The target was the bacterial DNA sulfur modification protein DndE.

Target sequence: MSIETIRLSEKAKGHLIKIKKDTKIETWNVLCRWALMLSLQEESIPPHEEIVTDSNVEMTWKVFGGEFAEIYLAMLKQRVYQDYGTINEDELYYYFKLHLHRGISYLSNKTNKIDSLIKLTR

Starting nanobody, numbered sequentially rather than by an antibody scheme: QVQLVETGGGLVQAGGSLRLSCAASGNIFGLNLVGWYRQAPGKQRELVAAIVFGPIPVYADSVQGRFTISRDNAKNAVYLQMNSLTPEDTAVYFCNAGDLSLGSDPAKDNYWGQGTQVTVSS

Predicted complex (target, then binder):
């Protein structure tokens, strides 16, 4: 089963509001893309936790990923396979939430993480 | 301004192999996504394989273990080695290069080749 919609926690929403003020990035989906990419580059497996997505910030997977929505899903699947040796489709959204929220925490702490991602595109 | 040209398609028997090549005119090394998509008649275009942020490949589930994507920056080229082909791999294969956009316009810097036909006979 593919991921159809995503929603932020209130904590993550608060972090992104601050980041939007501190950067030129004005849209939720772009920041979420960067957050996901930062977490996927981190070698450690994100700690398992129950993330309650209780904010009013929700978007479809298509809005999140745009023209590259399939790429973001494939990146997630590759990381899950790398970490666990298998892909449980029913748990993909759980792992997505772990990576997304960890990445948002990274963005909120370090604006230079965006610069690091830009260097990787080279 | 970037043009992508696919070669290497053709007719092959099931269980056989093909190697697709994508030659780029213009600089694709600043783009953080290069990859291959395919489209069978009457179906939507789907991701086959991509290299995202450097040397890390991702693959569609249906080709994992059978296909290998690679790139050669010196030759400005991207390759797809396709092994253990089945008739279900029959499609037009498109080379793609793009930027997993940081802005609000995700279509920016997204280039497609004209495609090469791969036909796998039983």
């Amino acid at each position: 089963m593919s991921i159809e919609t995503i929603r932020l926690s209130e904590k993550a929403k608060g972090h992104l509001i601050k980041i939007k003020k501190d950067t030129k990035i004005e849209t939720w989906n772009v920041l979420c893309r960067w957050a996901l990419m930062l977490s996927l580059q981190e070698e450690s497996i994100p700690p398992h936790e129950e993330i309650v997505t209780d904010s009013n910030v929700e978007m479809t997977w298509k809005v999140f990923g745009g023209e590259f929505a399939e790429i973001y899903l494939a990146m997630l699947k590759q990381r899950v396979y790398q970490d666990y040796g298998t892909i449980n489709e029913d748990e993909l959204y759980y792992y997505f939430k772990l990576h997304l929220h960890r990445g948002i925490s990274y963005l909120s702490n370090k604006t230079n993480k965006i610069d690091s991602l830009i260097k990787l595109t080279r | 301004q970037v043009q992508l040209v696919e070669t290497g398609g053709g007719l092959v028997q099931a269980g056989g192999s093909l190697r697709l090549s994508c030659a780029a005119s213009g600089n694709i090394f600043g783009l953080n996504l290069v990859g291959w998509y395919r489209q069978a008649p009457g179906k939507q275009r789907e991701l086959v394989a991509a290299i995202v942020f450097g040397p890390i490949p991702v693959y569609a589930d249906s080709v994992q273990g059978r296909f290998t994507i690679s790139r050669d920056n010196a030759k400005n080229a991207v390759y797809l080695q396709m092994n253990s082909l089945t008739p279900e791999d029959t499609a037009v294969y498109f080379c793609n290069a793009g930027d997993l956009s940081l802005g609000s316009d995700p279509a920016k810097d997204n280039y497609w080749g004209q495609g090469t036909q791969v036909t796998v006979s039983s």

All structures and outcomes here were computed rather than measured, so each verdict on binding is a prediction based on a modeled interface.

## Variant 1: N110K

N110K, in the binder's CDR3, decreased predicted affinity relative to the starting design. N110 had hydrogen-bonded to target E67 and packed against target F68. Lysine might seem a natural partner for glutamate, but the variant gave no reliable pose in which to check that pairing.

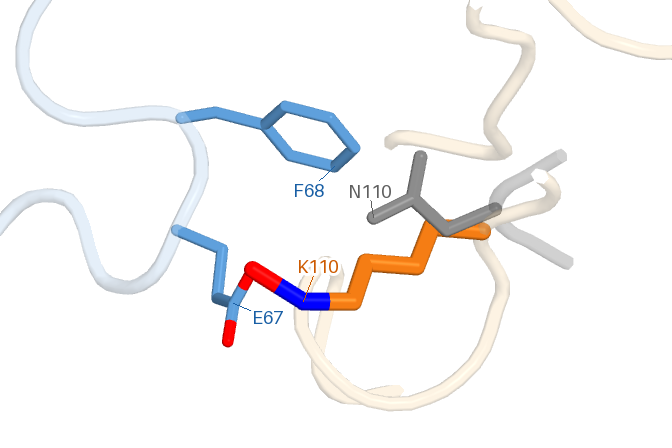
N110K beside target E67 and F68, with the old side chain gray, the new one orange and target residues blue. Here and below, any dashes link polar atoms that lie close in one sampled model; a bond that most other predictions lack is treated as absent in the text.

## Variant 2: F29I, G98L, N110W

Combining F29I in CDR1 with G98L and N110W in CDR3 scored below the starting design. Of the replaced residues, only N110 had steady target contacts. Tryptophan removed its small polar amide, but with three substitutions and an uncertain pose, the cause could not be assigned.

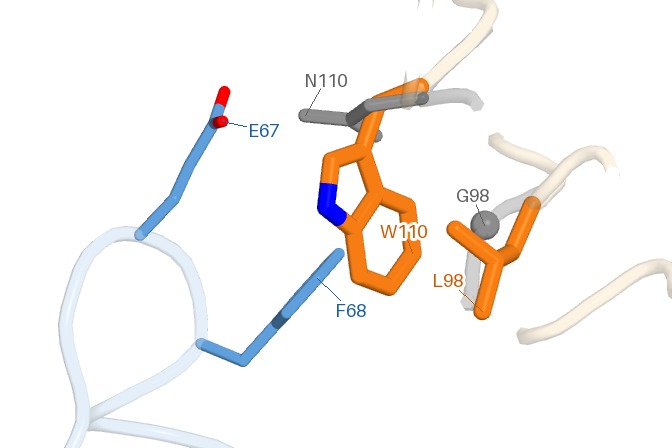
N110W and G98L near target E67 and F68, overlaid on the earlier design's pose.

## Variant 3: L31P

With L31P in CDR1, the nanobody underperformed the starting design in silico. L31 had no consistent target contact, and the variant could not be placed with confidence. Proline restricts the backbone and may have distorted the loop.

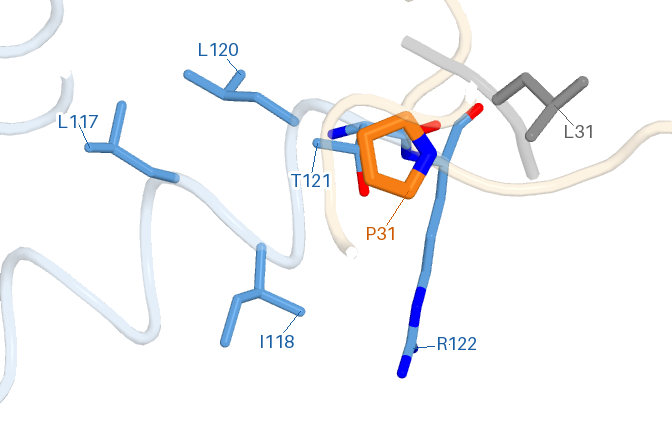
L31P, overlaid on the earlier pose, with target L117, I118 and L120 to R122.

## Variant 4: G103Y

Predicted affinity increased with G103Y in CDR3, making this the best design so far. Glycine had only grazed target V30 and R33, whereas tyrosine packed against W34 and I118 and hydrogen-bonded to R122.

Binder D105 also gained a salt bridge to target R33, and binder A107 a backbone hydrogen bond to E67, although binder F53 left M75. The benefit may therefore have involved the whole loop.

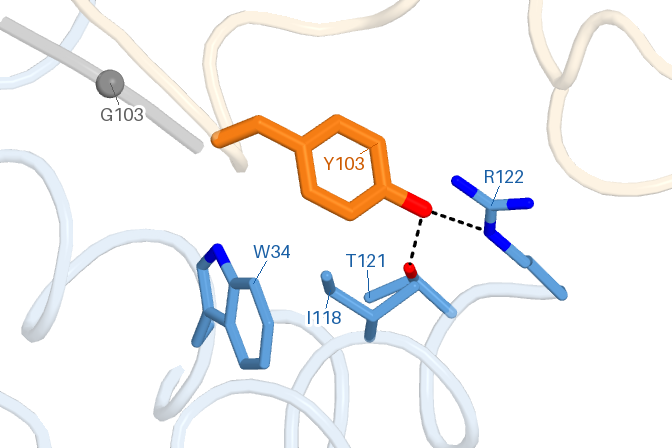
G103Y with target W34, I118, T121 and R122.

## Variant 5: Y103I

Y103I scored below its tyrosine parent. Isoleucine packed against target I25, W34 and T121 but could not hydrogen-bond to R122. The binder also lost the D105 salt bridge and backbone hydrogen bonds from L102 and A107, suggesting that CDR3 sat less favorably in this pose.

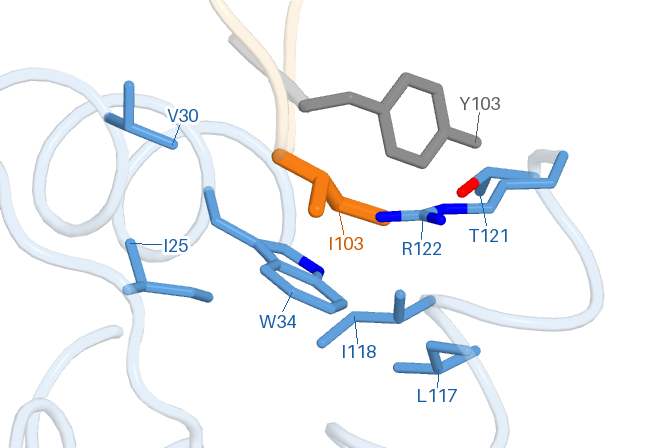
Y103I among target residues including I25, W34, T121 and R122.

## Variant 6: P57I, V58A, L100F

P57I and V58A in CDR2, together with L100F in CDR3, outperformed the G103Y design in silico, and all were carried forward. F100 kept leucine's contacts with target F68, I71 and Y72 and also reached M37 and M75, a patch of aromatic and other nonpolar side chains suited to a phenyl ring.

Binder A58 still packed against target A74 and M75, while I57 made only glancing contact. Binder I56 gained packing on M75, and Y59 and Q64 engaged target Q78, though the D105 salt bridge disappeared. This variant alone could not apportion the credit.

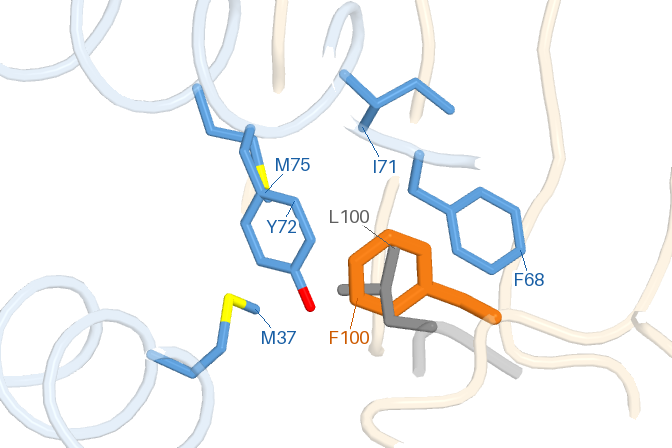
L100F with target M37, F68, I71, Y72 and M75.

## Variant 7: F53T, I56K, S101G

Predicted affinity decreased sharply when F53T and I56K in CDR2 were combined with S101G in CDR3. Threonine gave up F53's packing against target M37 and L120. K56 stayed against target M75 and hydrogen-bonded to the L40 backbone, while the G101 backbone bonded to target W34 and Y72. Those polar gains may not have repaid the lost hydrophobic cover, though no substitution was isolated.

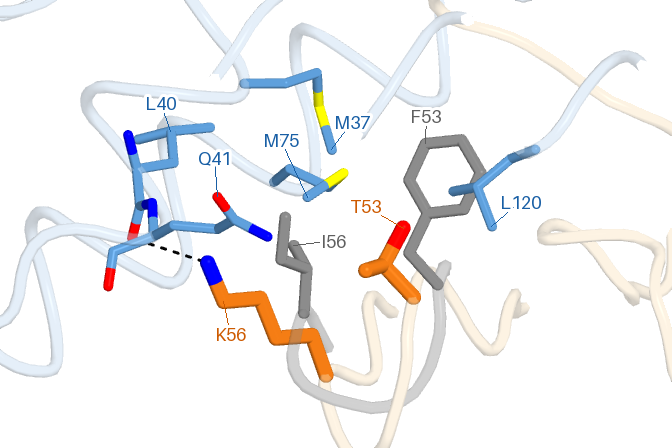
I56K and F53T with target M37, L40, Q41, M75 and L120.

## Variant 8: F100L

The reversion F100L underperformed the best design so far in silico. Leucine retained target F68 and Y72 but lost M37, I71 and M75. This single change supported a real contribution from the ring in variant 6, probably through fuller coverage of the patch.

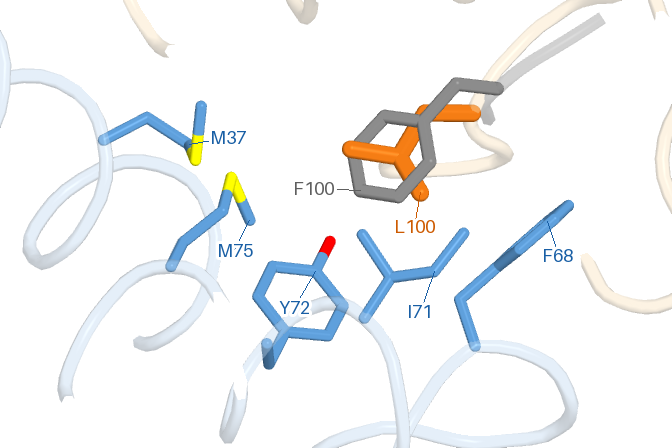
F100L with target M37, F68, I71, Y72 and M75.

## Variant 9: S101F

S101F in CDR3 left predicted affinity essentially unchanged and was not kept. Like serine, phenylalanine merely brushed target F68 and Y72. The ring that helped one position earlier found no comparable packing here.

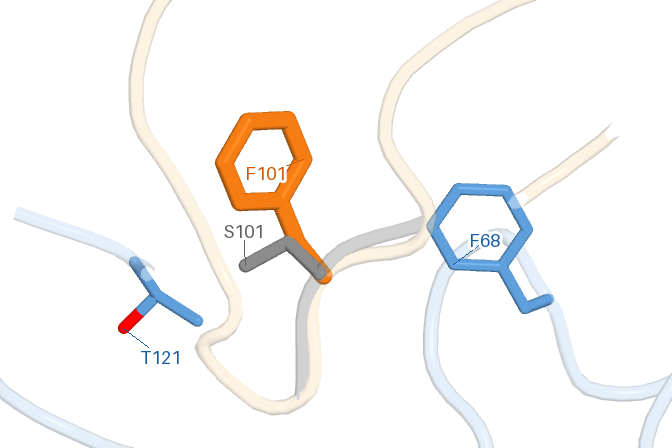
S101F with target F68 and T121.

## Variant 10: L102N

The CDR3 substitution L102N scored below the best design so far. Leucine had packed against target R33, W34, Y72 and T121, with a backbone hydrogen bond to R33. Asparagine held no steady contact, plausibly because its polar amide suited these rings poorly.

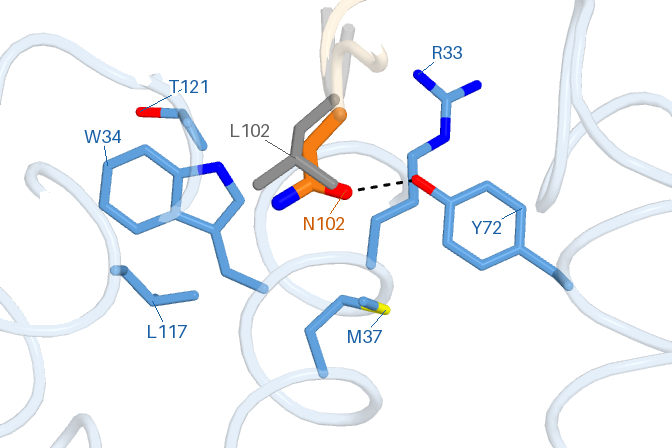
L102N with target residues including R33, W34, Y72 and T121.

## Variant 11: S104T

S104T, also in CDR3, scored level with the best design so far and was set aside. Both side chains lay only loosely against target N29, V30 and R33, so the extra methyl group apparently added little.

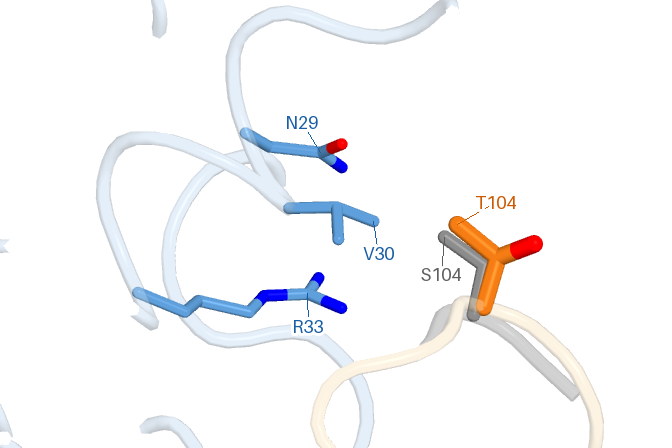
S104T with target N29, V30 and R33.

## Variant 12: L102W

Predicted affinity decreased with L102W. Tryptophan packed against target R33, W34 and M37, but lost Y72, T121 and the backbone hydrogen bond. Together with L102N, this suggested that the site favored a nonpolar side chain of moderate size.

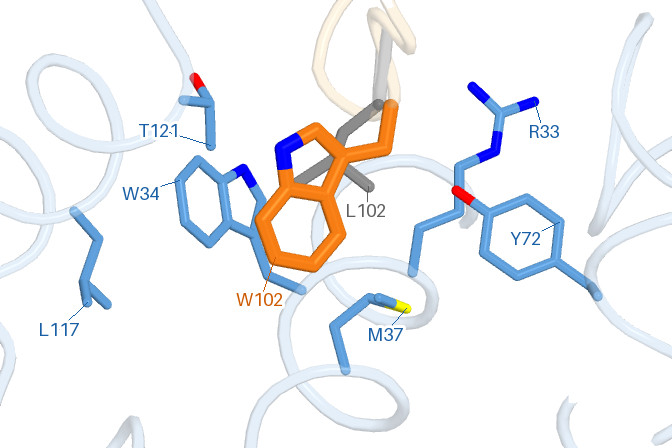
L102W with target residues including R33, W34, M37 and Y72.

## Variant 13: P55G, A58I, D99A

The variant carrying P55G and A58I in CDR2 and D99A in CDR3 scored far below the best design so far. P55 and D99 had only skimmed target Q41 and F68, respectively, while A58 had rested against A74 and M75. No dependable pose emerged, so crowding by isoleucine and altered loop shapes remained only possibilities.

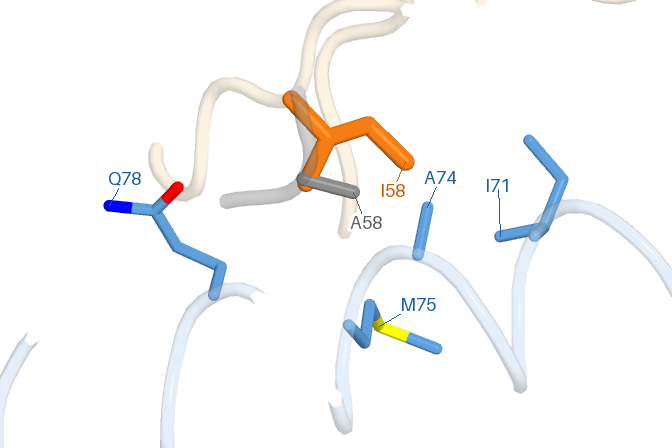
A58I with target I71, A74, M75 and Q78.

## Variant 14: F53Y, S101I, D105V

F53Y in CDR2, with S101I and D105V in CDR3, underperformed the best design so far by a wide margin in silico. Y53 preserved packing against target M37 and L120, I101 gained W34 and M37, and V105 lost a faint contact with E67. Binder L102 also let go of target R33, and Q64 of Y81. These mixed changes did not clearly explain so large a drop.

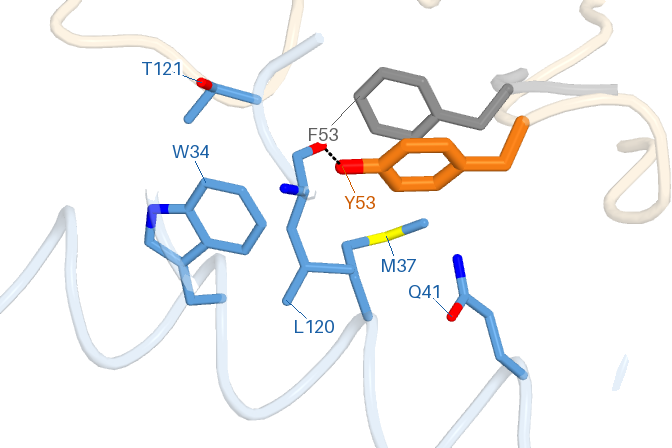
F53Y with target W34, M37, Q41, L120 and T121.

## Variant 15: A58V

Restoring valine through A58V decreased predicted affinity. Both residues packed against target A74 and M75, but binder L33 lost I71, and Y59 and Q64 lost their earlier contacts with Q78. A new backbone hydrogen bond from Y59 to Q78 and the returning D105 salt bridge did not compensate. Alanine's smaller size probably let its neighbors settle better.

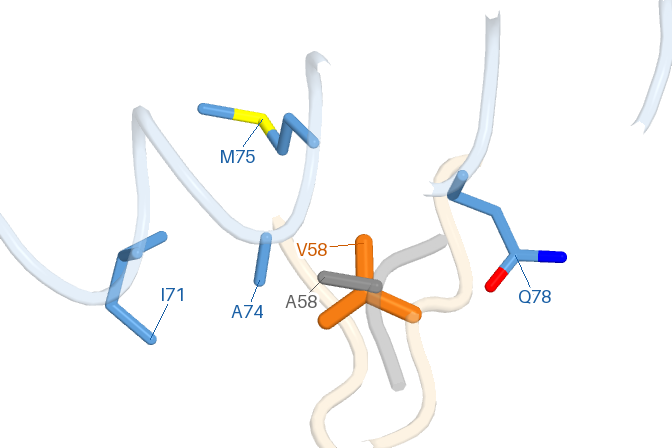
A58V with target I71, A74, M75 and Q78.

## Variant 16: Y103V

Y103V outperformed the variant 6 design in silico and became the best design so far. By this stage Y103 packed against target V30, with a backbone hydrogen bond to R33, whereas valine made no steady contact.

The pose shifted, bringing binder N32 against target T121, A50 against I71 and V52 against M37. Binder Y59 stopped packing on Q78, and framework D61 lost both its salt bridge to target K77 and its unfavorable proximity to E89. The gain probably came from this repositioning. Since isoleucine had scored below tyrosine in an earlier background, position 103 appeared to depend on context.

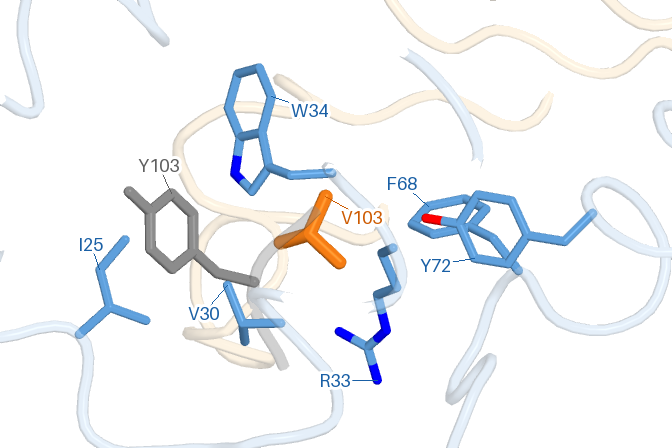
Y103V with target residues including V30, R33 and W34.

## Variant 17: V52Y

V52Y in CDR2 brought a large decrease in predicted affinity. Tyrosine contacted target M37 and M75, as valine had, while binder N32 lost T121. The bulky ring may have crowded the site, but the contacts alone did not account for the size of the loss.

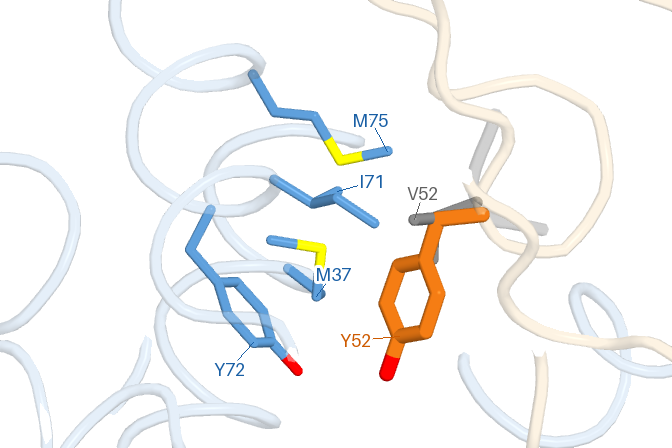
V52Y with target M37, I71, Y72 and M75.

## The final design and the target's preferences

Variant 16 was the best overall, scoring far above the start with a confidently modeled interface. It carried P57I, V58A, L100F and G103V, although P57I was never tested alone.

Final sequence: QVQLVETGGGLVQAGGSLRLSCAASGNIFGLNLVGWYRQAPGKQRELVAAIVFGPIIAYADSVQGRFTISRDNAKNAVYLQMNSLTPEDTAVYFCNAGDFSLVSDPAKDNYWGQGTQVTVSS

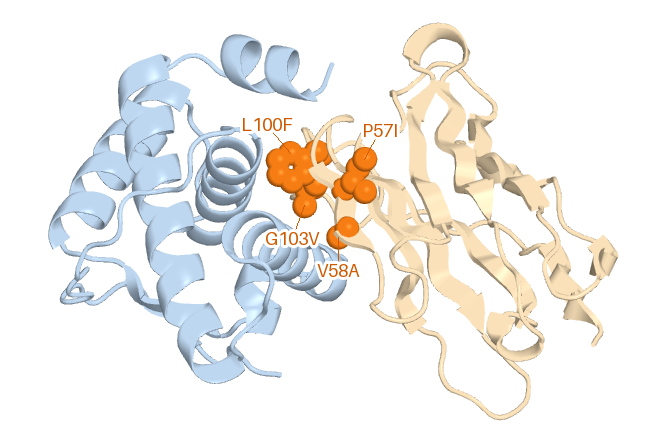
The final complex, with the target pale blue, the binder pale orange and side chains that differ from the start as orange spheres.

The predictions favored nonpolar coverage of the target's helical surface around W34, M37, I71, Y72 and M75. Binder position 100 did best with phenylalanine, which finally packed against R33, W34, M37 and Y72. In CDR2, compact V52 and small A58 were preferred, with F53 reaching target W34, M37, L120 and T121, and I56 covering M37, L40, Q41 and M75. Binder L33, A50 and framework L47 extended the packing across target F68, E70, I71 and Y72.

Hydrogen bonds from binder N110 to target E67 and from the Y59 backbone to Q78 complemented this surface. Leucine was preferred at 102, though it was tested before the pose shifted and had no steady contact afterward. Valine at 103 seemed to help indirectly.

The predictions argued against extra bulk at 52, 58 or 102, asparagine at 102, proline at 31 and lysine at 110. Polar replacements at 53 and 56 also fared badly, though only in combinations. Overall, they favored side chains sized to the hydrophobic surface over designs that simply added polar bonds.